The target is a serine O-acetyltransferase from Bacteroidales, an enzyme of cysteine biosynthesis. The site spans loops and short strands bearing several acidic side chains, together with a neighbouring helix that presents aromatic rings.

Target sequence: MKAYWWYRYYKLGVKLGFTIGYNSLGYGVLIPHHGTIVVNGNARVGNFAVLHTCTCIAGKKEIGDYLYFSTGSQIVGNINLGDGITVASHSLVNHSEDSNLLLAGVPAVVKRLNYTKWPETDRVYNSRVQRVKTLFNRFYS

Starting nanobody sequence: QVQLVESGGALVQPGGSLRLSCAASGFPIKYRRSRWYRQAPGKEREWVAGMWKDGDFTSYEDSVKGRFTISRDDARNTVYLQMNSLKPEDTAVYYCNVKDFNDYWGQGTQVTVSS

A model of the two together, with the target as the first chain:
């Protein structure tokens, strides 16, 4: 039974261009566009991540809630990232960082401190976030 | 009200073992991330161990890997930290953290490792 569903998940990933670890992503993930996305099975990404195309999270790591992971970027190494990390396009994150930061470059560096989490600036996405929280509380309280 | 209460902190000799408990009330810990942090005097709080919400994936800070084990008993709504081969540098206040869309913290339990 479990092997059957794993195989179905694998085949769907091949069809869509995803290599995303079983249970690596939290609730409320947004994938705005089709394309290749790689998330290692030993990675842990929190709730409400936005994963753009041509992105890769490689190796074992924990990443907090509200990751905004822009096109062409990579997070590599045995590192950890806090909540509210925004990674600009075409960036390579290779060291641990705290929360609420804008990271950019190759290798990425902190471009902005106290950076606003992505759903707090968009009413539609914030509404979606609140709906997911409400459903979770209804079923898992 | 939501509460996390740590217990099990004690004075132990180097090489000893200790099991910390974190009892949650007001919500189930199943489906939520569970973590342990510690803070030594004059130092910043540091992450020690974590457990993903499905209970099957755990992670550890390098200095405790192989010595500490995080576990969870969903029926007792309790998170544990089994600490083996304790060293003086493990001396700290240990905090339980449970996370969903919010962070919930306990008040801490003191662990002291000395001769």

All structures and outcomes here are computational predictions, judged at the binding interface rather than measured. Residues are numbered sequentially along each chain, not by an antibody scheme. Each trial mutates the working design, the best so far, and is compared with it.

Trial 1. What effect do R32->F and F101->K have on affinity for the target?

Prediction: Affinity decreases sharply. Binder R32, in CDR1, lies against target F136 and hydrogen-bonds to the Y140 backbone, while F101, in CDR3, nestles among target N47, F48, K133 and F136. The variant has no reliable pose. Putting a charge in that partly nonpolar patch may be costly, though either mutation could be responsible.

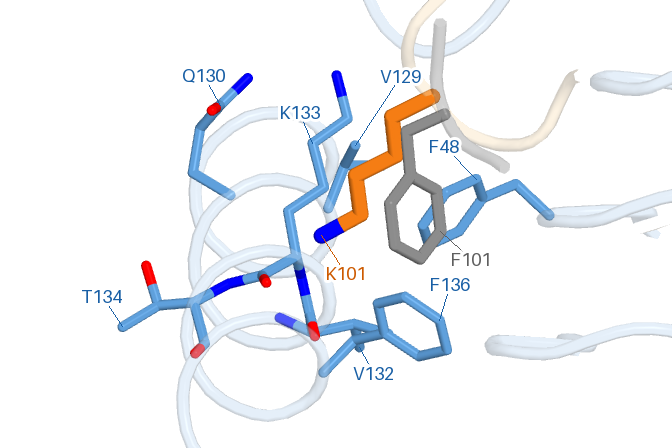
F101->K near target F48, K133 and F136, with the old side chain gray, the new one orange and target residues blue. Dashes in these pictures mark polar contacts in a single prediction; the text goes by what most predictions agree on, which may be fewer bonds.

Trial 2. Are P28->T and Y31->N deleterious to binding?

Prediction: No, they are about neutral, and are not kept. These CDR1 positions lose their respective contacts with target S141 and Y140, and binder R32 leaves target F136. In possible compensation, binder R35 forms a salt bridge with target D83, and binder W47 meets target N80.

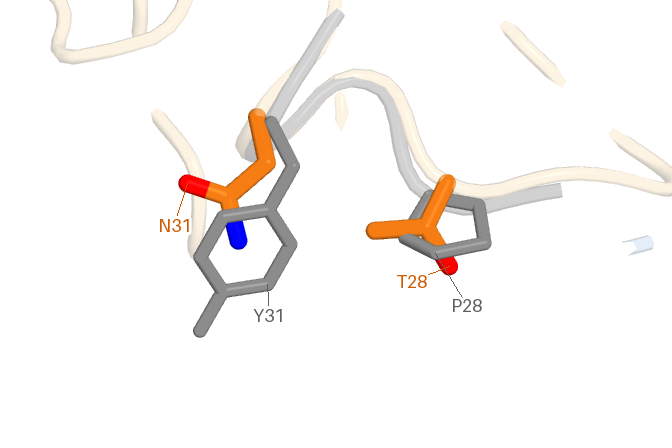
The binder mutations P28->T and Y31->N in close-up.

Trial 3. Do W52->E and K53->T bring about stronger binding?

Prediction: No, binding weakens greatly. In CDR2, W52 covers target R44, V45 and G46, and K53 hydrogen-bonds to target N47. The variant cannot be placed with confidence. It gives up a broad ring and becomes more negative, which probably suits this acidic site poorly.

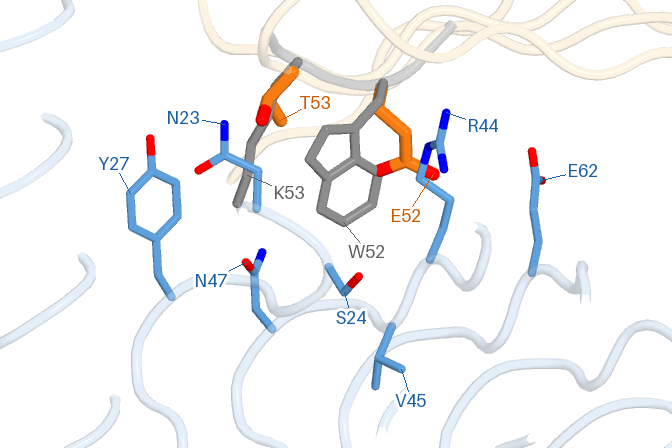
W52->E and K53->T near target R44, V45, N47 and E62.

Trial 4. How do F57->E and F101->Y affect affinity?

Prediction: Affinity falls steeply. Binder F57, in CDR2, rests against target R44. Glutamate could in principle pair with that arginine, but no dependable pose emerges. The cause may be the lost ring at 57, the added hydroxyl at 101, or both.

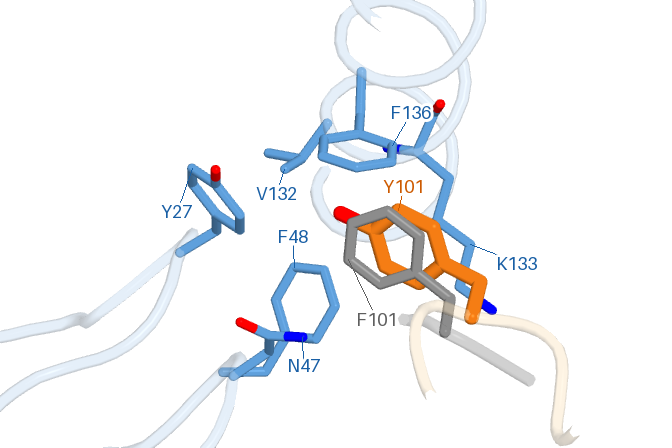
F101->Y near target Y27, N47, F48 and F136.

Trial 5. Are R32->S and D54->A deleterious to binding?

Prediction: Yes, severely, and the pose becomes uncertain. Serine is probably too short to replace arginine against target F136 and Y140. Binder D54, in CDR2, only grazes target N23, so R32 seems the likelier loss.

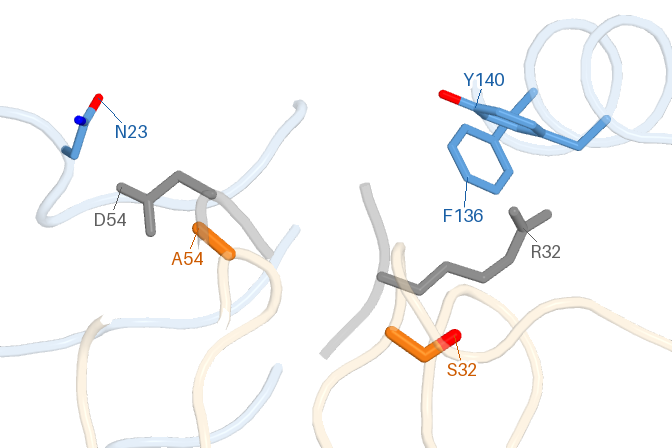
R32->S and D54->A with target N23, F136 and Y140.

Trial 6. Do K99->Q and D103->E give stronger binding than the working design?

Prediction: Yes, stronger binding results, and both are carried forward. In CDR3, K99 forms salt bridges with target D65 and D83; glutamine instead lies against D83 and hydrogen-bonds to it and to target S99. Binder D103 sits near the like charge of D83, whereas E103 just brushes S99. The pose shifts: binder R33 and R35 gain hydrogen bonds to target N80, R33 also bonds to the target L81 backbone, and binder F101 loses contact with target N47. This new network may outweigh the lost salt bridges.

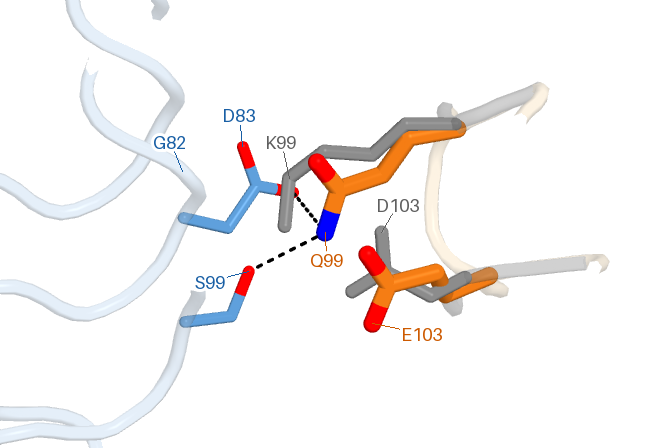
K99->Q and D103->E near target G82, D83 and S99.

Trial 7. What do R33->T and F57->G do to affinity?

Prediction: Affinity decreases greatly. In the working design, R33 of CDR1 forms salt bridges with target E62 and D83, and binder F57 spreads across target N42, R44, K60, K61 and E62. No credible pose is found, plausibly because threonine lacks the charge and reach, and glycine has no side chain to pack.

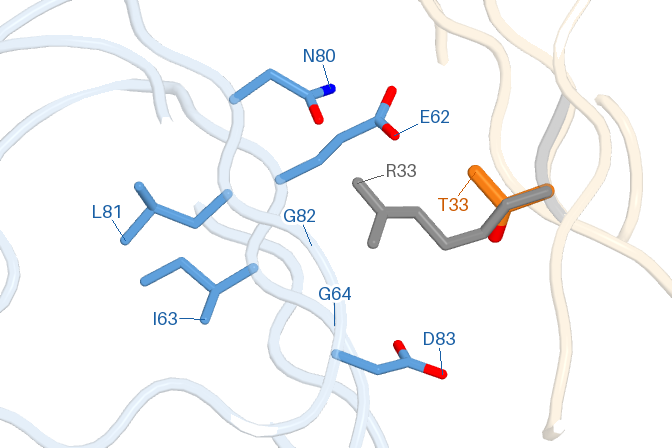
R33->T near target E62, N80, L81 and D83.

Trial 8. Are R32->Y and Q99->K deleterious to binding?

Prediction: Yes, they are deleterious. Tyrosine still contacts target F136, and lysine recovers its salt bridges with target D65 and D83. However, the pose shifts: binder R33 trades target E62 and N80 for D65, and binder P28 leaves target S141. Added salt bridges, including one from binder D54 to target R44, apparently do not make up for the rearrangement.

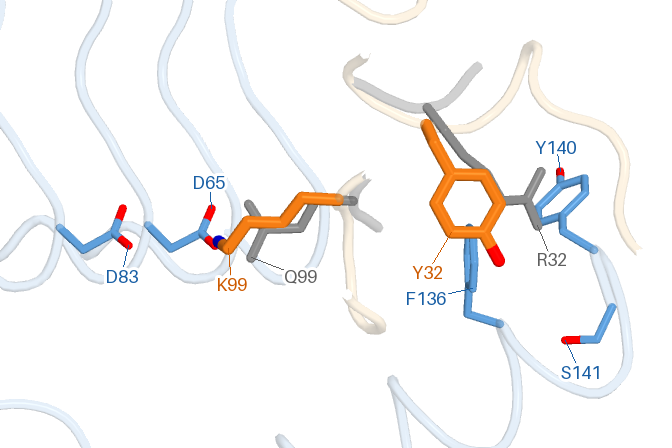
R32->Y and Q99->K with target D65, D83, F136 and Y140.

Trial 9. Do R32->Y and S59->G bring about stronger binding?

Prediction: No, binding is much weaker. Glycine removes the CDR2 hydroxyl that hydrogen-bonds to target E62, while tyrosine replaces the arginine lying on target F136. Without a trustworthy pose, or either mutation alone, their effects cannot be separated.

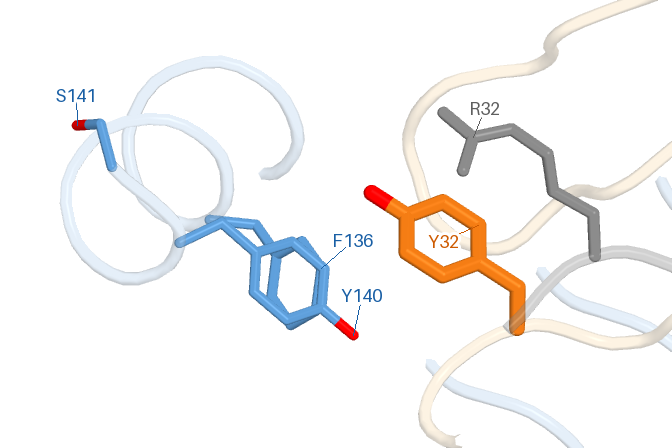
R32->Y near target F136, Y140 and S141.

Trial 10. What is the effect of R32->F and E103->L on affinity?

Prediction: Affinity drops sharply. Phenylalanine keeps the contact with target F136, but leucine finds no lasting partner. As in trial 8, binder R33 trades target E62 and N80 for D65, and binder P28 leaves target S141. Gains elsewhere, such as binder R35 pairing with E62, seem insufficient, although the contacts do not explain the size of the drop.

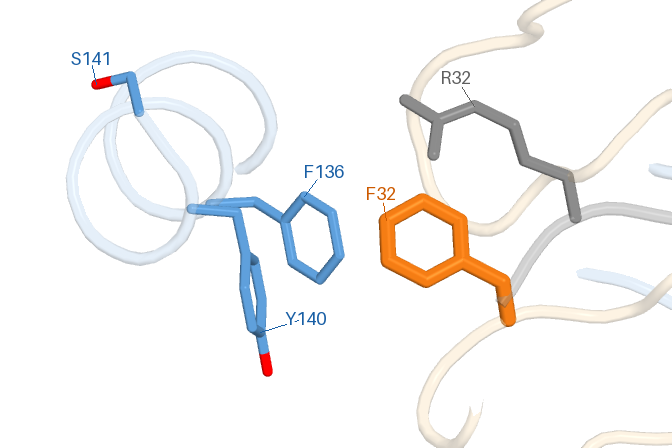
R32->F near target F136, Y140 and S141.

Trial 11. Are R33->K and F57->N deleterious to binding?

Prediction: Yes, highly so, with no convincing pose. Lysine keeps the charge but lacks arginine's branched set of hydrogen-bond donors, which may matter around target E62, N80 and D83. Losing the ring at binder position 57 could equally be the cause.

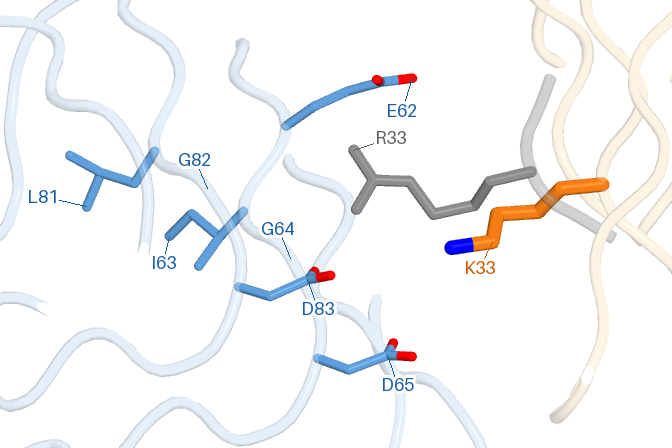
R33->K near target E62, D65, L81 and D83.

Trial 12. Do R33->Y and F57->V strengthen binding?

Prediction: No, binding weakens greatly, and the binder's placement is uncertain. Tyrosine cannot form arginine's salt bridges, and valine, though hydrophobic, probably covers less of the target around R44 and K60 than phenylalanine does.

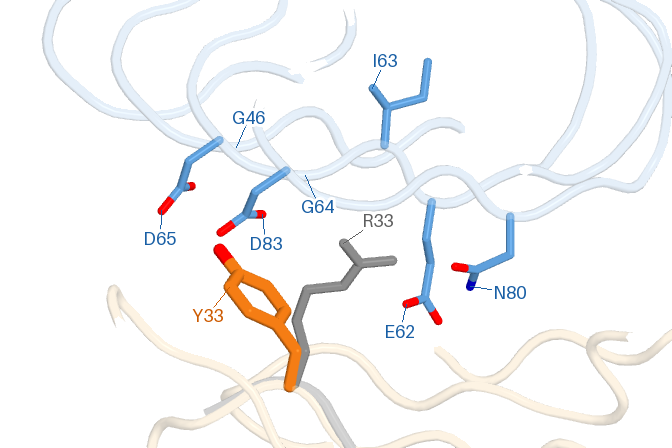
R33->Y near target E62, D65, N80 and D83.

Trial 13. How do I29->V and Q99->A affect affinity?

Prediction: Affinity increases, and both join the working design. Position 29, in CDR1, makes no consistent target contact before or after. Alanine gives up glutamine's hydrogen bonds and only skims target D83. Meanwhile, binder R35 takes over from R33 at target E62, N80 and the L81 backbone. A smaller residue at 99 may let these arginines settle better, though V29 could contribute indirectly.

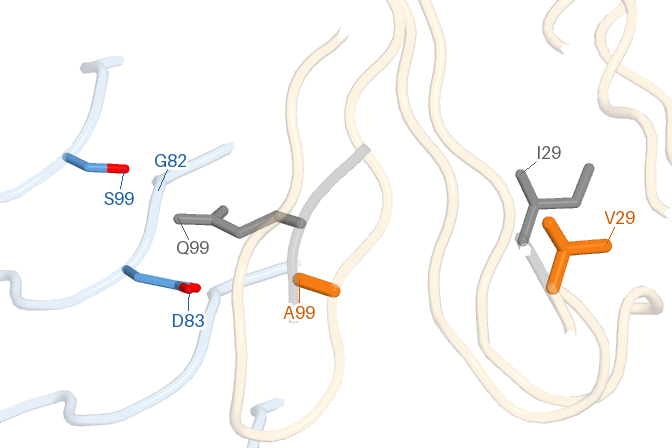
I29->V and Q99->A with target G82, D83 and S99.

Trial 14. Are F57->M and F101->Y deleterious to binding?

Prediction: Yes, strongly. Binder F101 now sits among target Y27, N47, F48, V132, K133 and F136, its backbone hydrogen-bonded to target D65 and Y66. As in trial 4, no reliable pose emerges. The pocket may not tolerate a hydroxyl, but both trials also remove the ring of binder F57.

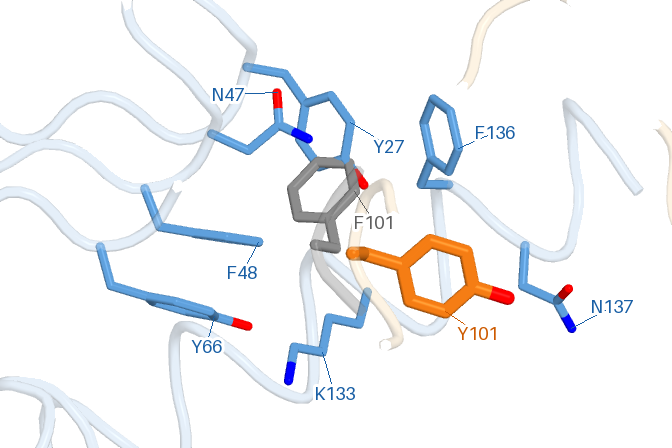
F101->Y near target Y27, F48, Y66 and F136.

Trial 15. Do P28->V and D100->N bring about stronger binding?

Prediction: Yes, binding strengthens, and both are kept. In CDR1, proline touches target Y140 and S141; valine rests on Y140 and forms a backbone-to-backbone hydrogen bond with it, perhaps helped by the amide hydrogen that proline lacks. In CDR3, asparagine preserves aspartate's hydrogen bond to target N47 and its contact with F136, while removing a likely repulsion from target D65. Binder R32 also gains a hydrogen bond to target N137. Either mutation may account for the improvement.

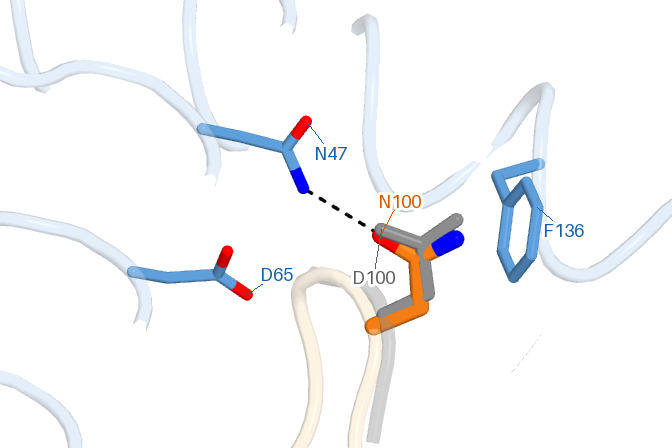
D100->N near target N47, D65 and F136.

The best design carries P28->V, I29->V, K99->A, D100->N and D103->E. It has a confidently modelled interface and is predicted to bind far better than the start.

Final sequence: QVQLVESGGALVQPGGSLRLSCAASGFVVKYRRSRWYRQAPGKEREWVAGMWKDGDFTSYEDSVKGRFTISRDDARNTVYLQMNSLKPEDTAVYYCNVANFNEYWGQGTQVTVSS

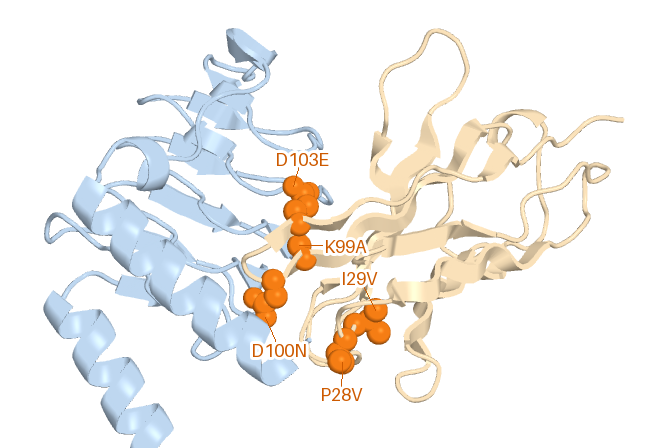
The final complex, with the target pale blue, the binder pale orange and side chains that differ from the start as orange spheres.

Because every trial pairs two mutations, preferences at single positions are inferences. The predictions favor aromatic anchors on the binder: F101 in the pocket by target F48 and F136, and W52 and F57 around target R44 and E62. They also favor arginines, with binder R32 against the target helix, and R33 and R35 engaging target D83, E62 and N80. Around these, they favor a small, uncharged residue at binder position 99, a neutral amide at 100, and a backbone at 28 that can hydrogen-bond to target Y140. They argue against replacing the aromatic anchors, R32 or R33, even with similar residues, and against restoring lysine at 99 simply for its salt bridges.